The target is a DUF1801 domain-containing protein from Rhodobacterales: MLLDPHRLEEQLRATTAIDAAVRDAYLTFAHAHFRGGTTVRPAGHGYIERELRFEAKGDWLYSAVLNQKWVLWYFRKPALNAGLIDPGKTKERFPASEETSRGEIKLRVRSSPEALAVLKWVGAE

The starting nanobody, numbered sequentially rather than by an antibody scheme: QLQLVESGGGLVQPGGSLRLSCAASGFTFSKYFMAWVRQPHGKGLEYIATIKSDGSRTWYSDSVKGRFTISRDNAKNTLYLQMNSLKPEDTAMYYCARLPEDIYEYGFDYKGQGTQVTVSS

None of these binders has been made or tested, so every structure and binding effect here is a prediction.

The first design carries Y106→L, in the nanobody's CDR3 loop, and is predicted to bind more weakly than the start, our initial baseline. The tyrosine rests against target I48, W60, V65 and Y74, and hydrogen-bonds to E51 and, through backbone, to Y74. Leucine offers neither ring nor hydroxyl, which may be why this design finds no reliable pose.

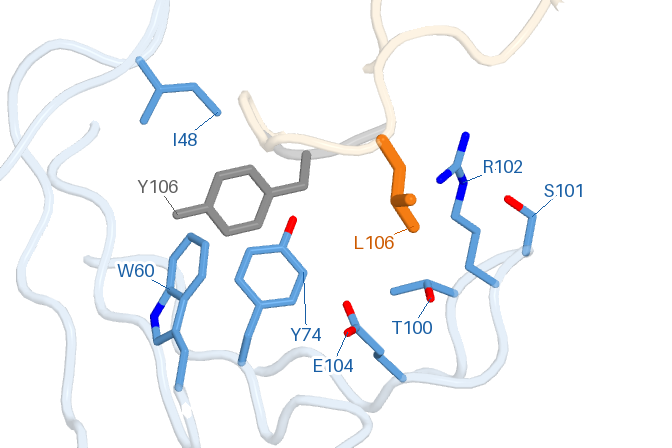
Y106→L, with the old side chain in gray, the new one in orange and target residues, including I48, W60 and Y74, in blue. In every panel, a dashed line is a polar contact in that particular model; the text goes by what most predictions agree on, which may be fewer bonds.

Next door, E105→V is also predicted to weaken binding. The glutamate lies against target L72 and K106, forms a salt bridge with that lysine and makes a backbone hydrogen bond to Y47. Valine is short and uncharged, and plausibly gives up the salt bridge without gaining anything in return, though its placement is uncertain.

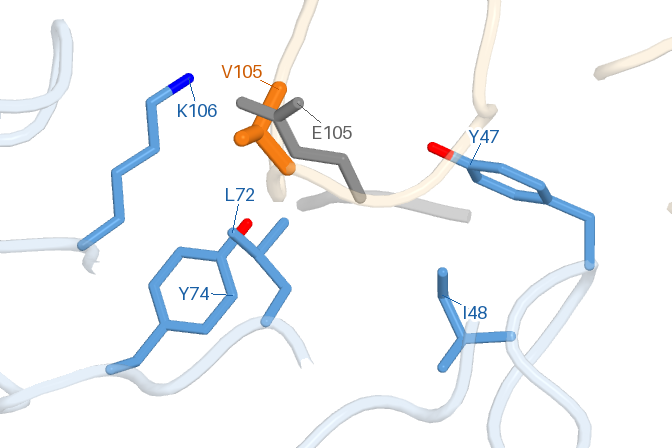
E105→V laid onto the baseline pose, near target Y47, L72 and K106.

The pair E105→M + Y106→V is predicted to bind more weakly than the baseline. Two hydrophobic side chains replace the binder's polar partners for target K106 and E51. No dependable pose emerges, and the loss cannot be divided between the mutations.

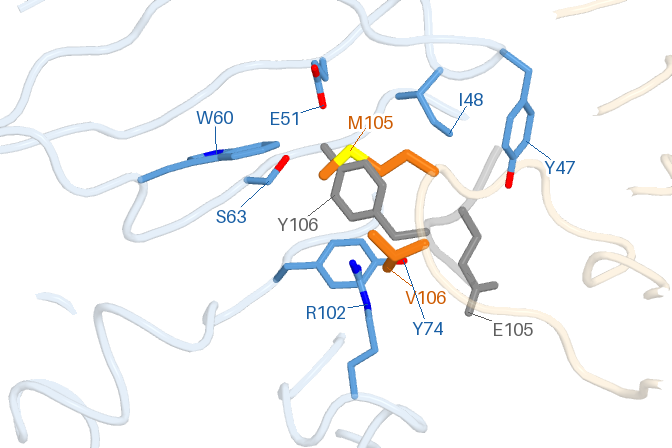
E105→M + Y106→V laid onto the baseline pose, near target Y47, E51, W60 and Y74.

With W59→M, at the end of CDR2, predicted binding is weaker. The tryptophan covers target G46 and Y47, with hydrogen bonds to the G46 backbone and to E49. Flexible methionine has no flat ring or side-chain donor, so it probably cannot hold this target loop in the same way.

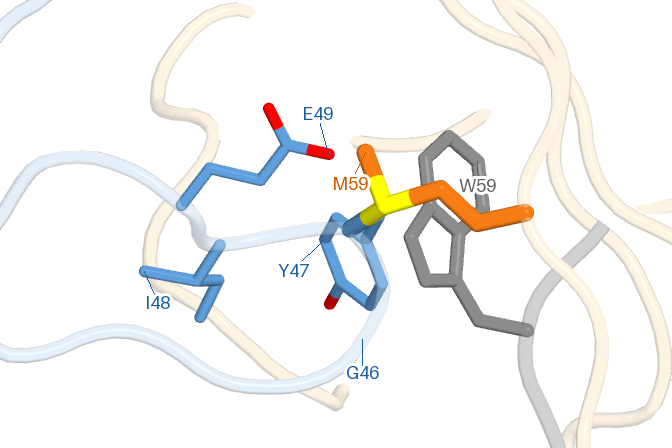
W59→M beside target G46, Y47, I48 and E49.

Back in CDR3, I103→W leaves predicted binding about the same. Isoleucine only grazes target Y47 and N67, whereas the larger tryptophan settles against N67 and W70. Meanwhile, binder W59 loses its hydrogen bond to the target's G46 backbone. Gain and loss may cancel, and the mutation is not kept.

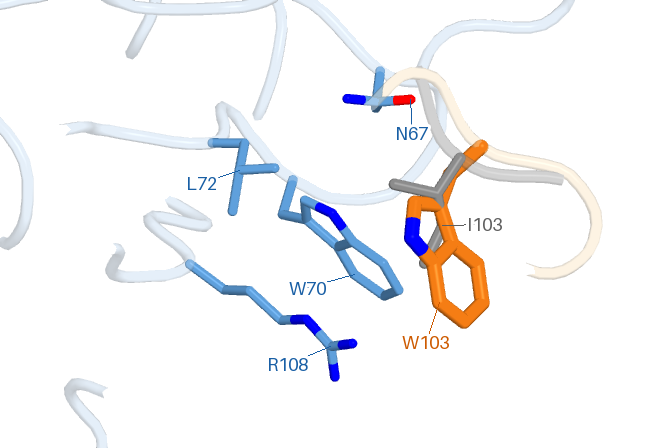
I103→W with target N67, W70, L72 and R108.

The Y106→I design is predicted to bind more weakly. Like leucine, isoleucine cannot hydrogen-bond to target E51, and it leaves the pose unresolved. In the starting arrangement, hydrophobicity alone seems insufficient for the patch around target I48, W60 and Y74.

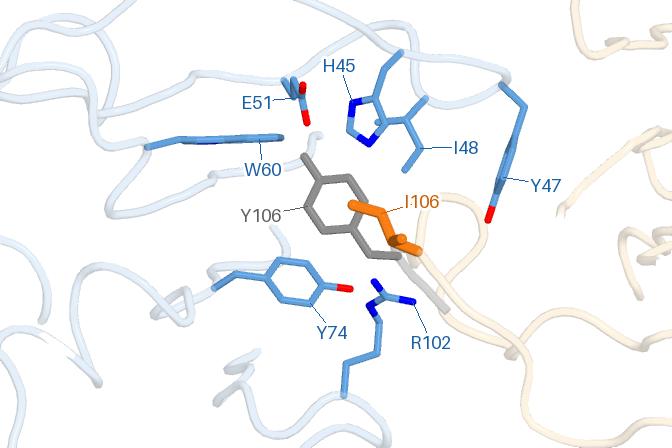
Y106→I near target I48, E51, W60 and Y74.

W59→H lowers predicted affinity. Histidine keeps an aromatic ring and can form hydrogen bonds, yet the design has no well-defined placement. The smaller, more polar ring may be unable to cover target G46 and Y47 as tryptophan does.

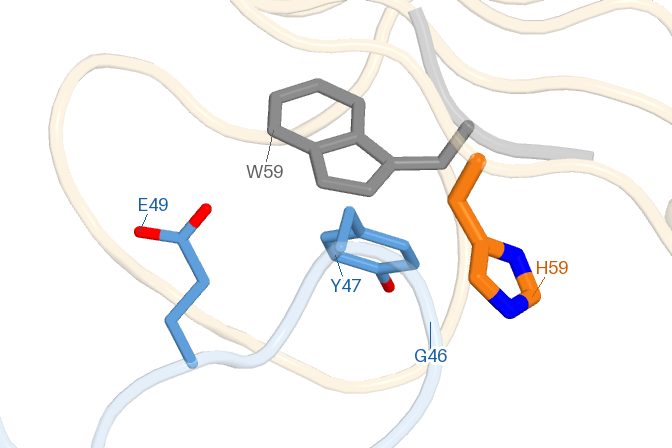
W59→H next to target G46, Y47 and E49.

Shortening an acidic side chain with E105→D gives a design predicted to bind more weakly. Aspartate preserves the charge but has less reach toward target K106 and less surface to lay against L72. The new contacts are uncertain, but a negative charge here is apparently not enough.

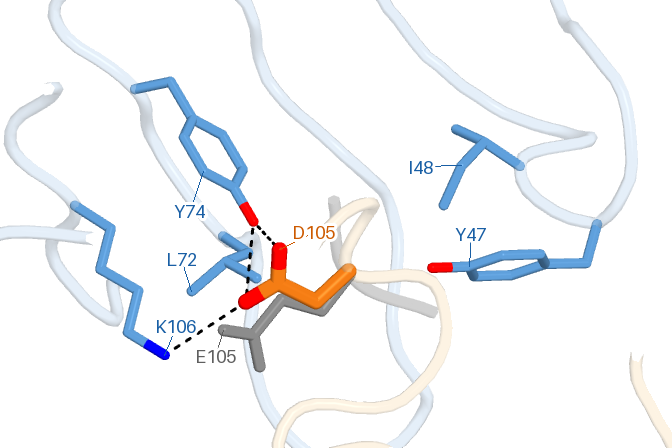
E105→D among target Y47, L72, Y74 and K106.

For I103→V + Y104→R, the prediction is weaker binding. Binder I103 has little contact to lose, while Y104 leans on target Y47 and N67 and makes a backbone hydrogen bond to N67. Swapping that ring for a flexible, charged chain could be costly, but the pose is unclear and neither mutation appears alone.

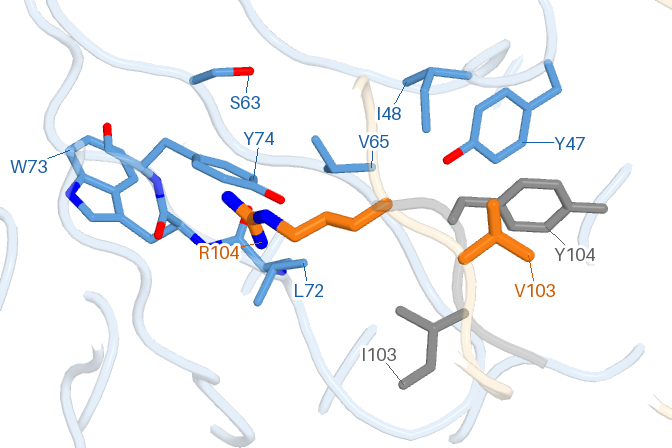
I103→V + Y104→R laid onto the baseline pose, near target Y47, V65, L72 and Y74.

A design with W59→T is predicted to bind more weakly. Threonine is much too small to replace tryptophan's broad face, and no convincing pose results. Together with methionine and histidine, it suggests that the starting pose relies on a large ring over target G46 and Y47.

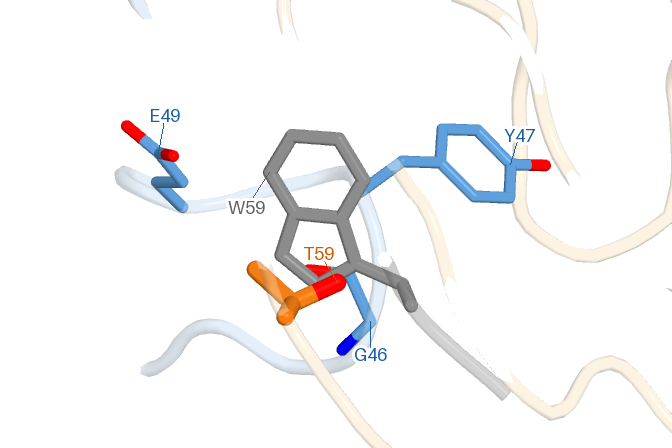
W59→T alongside target G46, Y47 and E49.

At the start of CDR2, T50→N weakens predicted binding. Threonine touches target Y47, and the more polar amide of asparagine may be a poorer neighbor for that ring. Without a trustworthy pose, this explanation stays tentative.

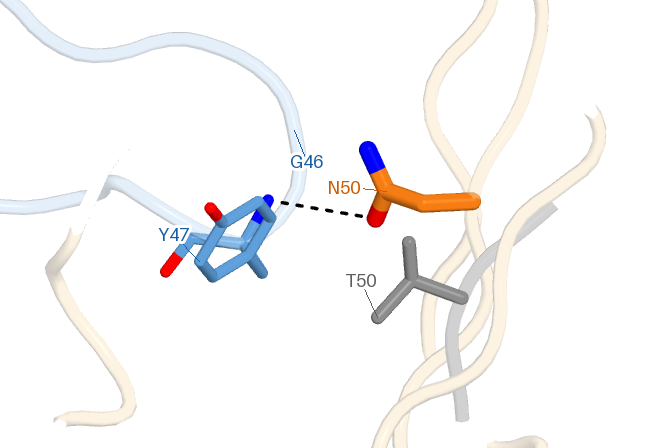
T50→N with target G46 and Y47.

The E105→P design is predicted to bind more tightly and becomes the baseline. The pose shifts, and proline sits against target I48 and Y74, giving up glutamate's salt bridge and backbone hydrogen bond. Binder E101 now meets target W70 and forms a salt bridge with R108, while binder D102 contacts target K106. In exchange, binder Y106 loses its packing with target I48 and Y74 and its hydrogen bond to E51. Proline restricts the backbone, so it may favor a loop shape that valine and aspartate do not.

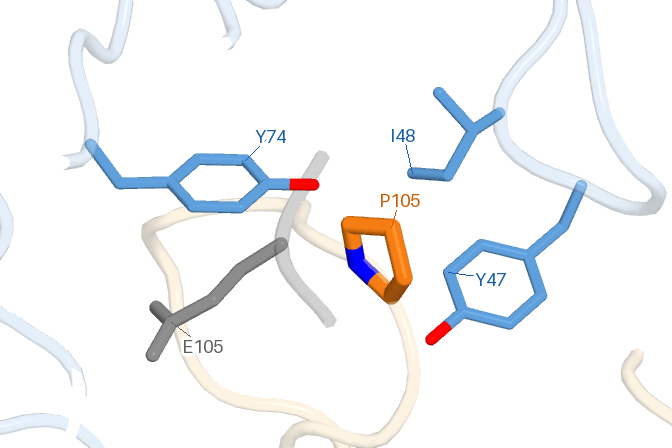
E105→P near target Y47, I48 and Y74, with the old binder laid onto the new pose.

Added to this baseline, I103→T is predicted to make binding far weaker. In the shifted pose, isoleucine presses against target Y47 and N67 and has a backbone hydrogen bond to N67. Threonine is similarly branched but smaller and polar, which probably suits that packing poorly, and the design has no settled pose.

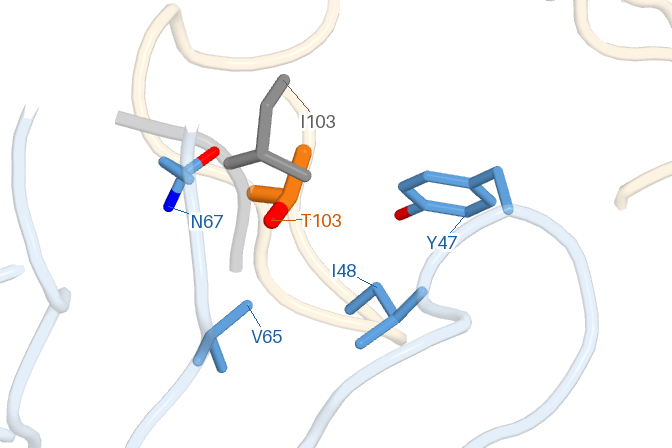
I103→T beside target Y47, I48, V65 and N67.

With F33→Y, in CDR1, the nanobody is predicted to bind far more tightly, and the mutation joins E105→P in the baseline. Phenylalanine makes no consistent contact, whereas tyrosine rests on target Y47. Binder W59 loses its hydrogen bond to target E49. The added hydroxyl may help position the ring, but the contacts do not fully explain so large a gain.

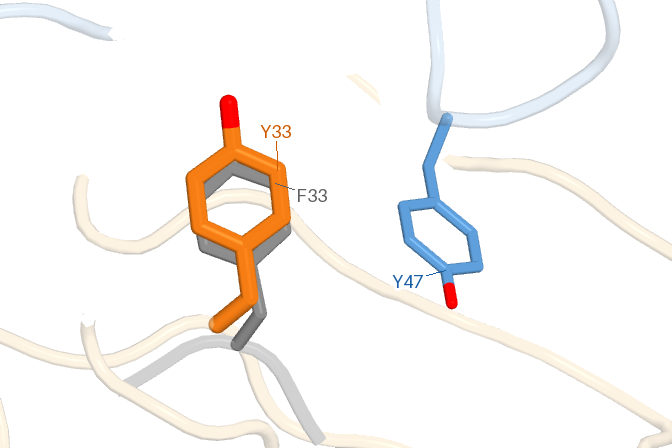
F33→Y with target Y47.

Y106→D produces a design predicted to bind far more weakly. The baseline tyrosine now lies against target R102. Aspartate replaces that packing with a salt bridge to R102 and adds a backbone hydrogen bond to target Y47. These attractive-looking contacts do not account for the result, though stripping water from a carboxylate may cost more than they repay.

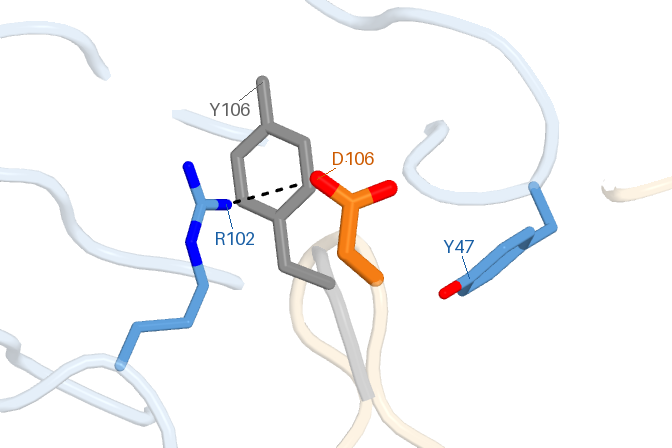
Y106→D with target Y47 and R102.

Combining R57→N + I103→A makes predicted binding much weaker. Asparagine removes the CDR2 charge that pairs with target E49, and alanine removes most of the side chain that meets target Y47 and N67. The design cannot be placed with confidence, and either mutation or both could be responsible.

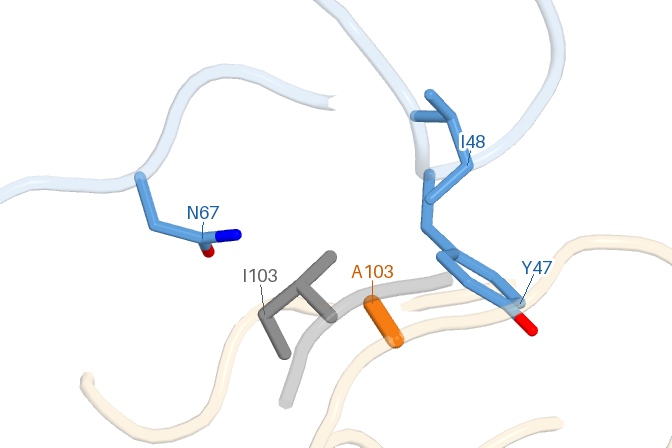
I103→A near target Y47, I48 and N67.

The I103→P + Y106→G design is predicted to bind more tightly, and both mutations are kept. The pose moves again. Binder position 103 trades its contacts with target Y47 and N67 for a backbone hydrogen bond to Y74, and position 106 trades packing against target R102 for a backbone hydrogen bond to it.

Elsewhere, binder P100 and D102 gain backbone hydrogen bonds to target Y47, and binder Y104 gains a hydrogen bond to target T100. Binder T50 and W59 leave Y47, and W59 loses its bond to the target's G46 backbone. Rigid proline and flexible glycine may together let CDR3 take a new shape, but neither can be credited alone.

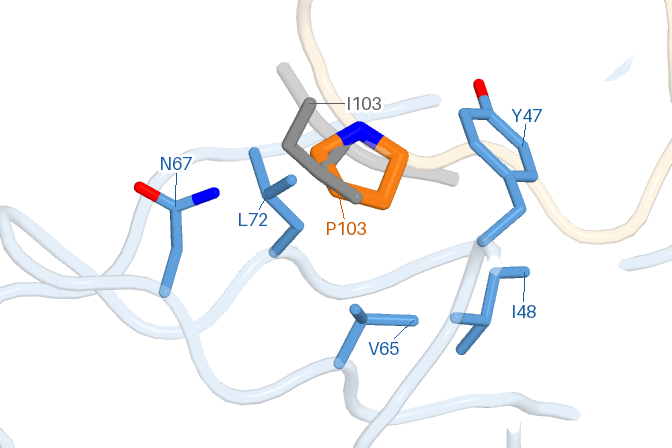
I103→P among target Y47, I48, V65, N67 and L72.

The best design overall carries F33→Y + I103→P + E105→P + Y106→G. It is predicted to bind far more tightly than the start, with moderate confidence in its modelled interface.

Its sequence: QLQLVESGGGLVQPGGSLRLSCAASGFTFSKYYMAWVRQPHGKGLEYIATIKSDGSRTWYSDSVKGRFTISRDNAKNTLYLQMNSLKPEDTAMYYCARLPEDPYPGGFDYKGQGTQVTVSS

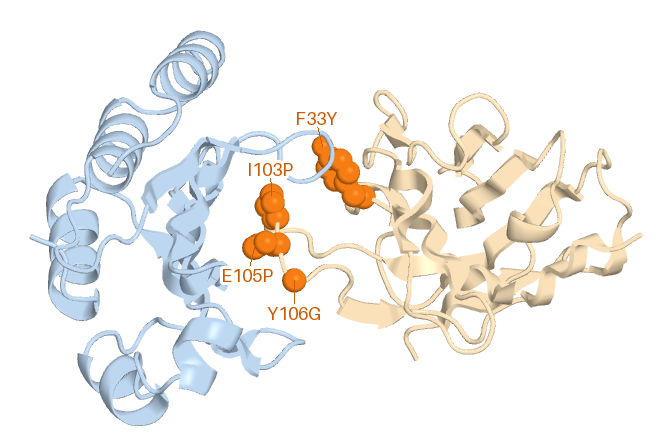
The whole final complex, with the target in pale blue, the binder in pale orange and side chains that differ from the start as orange spheres.

For this target, the predictions favor a binder that surrounds target Y47, using tyrosine at 33, hydrophobic L99 and backbone hydrogen bonds from P100 and D102. Complementary charges accompany this packing: binder R57 pairs with target E49, and binder D102 with target K106 and R108.

They also favor a CDR3 with prolines at 103 and 105 and glycine at 106, although P103 and G106 are supported only as a pair. Binder P105 fits against target W60, Y74 and R76. Binder Y104 lays its ring against target Y74 and R102 and hydrogen-bonds to target T100 and E104, while binder F108 adds packing and a backbone hydrogen bond at R102.

The predictions disfavor threonine at binder position 103 and aspartate at 106. In the starting pose, they also disfavor smaller residues at 59, asparagine at 50, valine or aspartate at 105, and leucine or isoleucine at 106. Such preferences appear to depend on how CDR3 sits, so each position deserves a fresh look whenever the pose moves.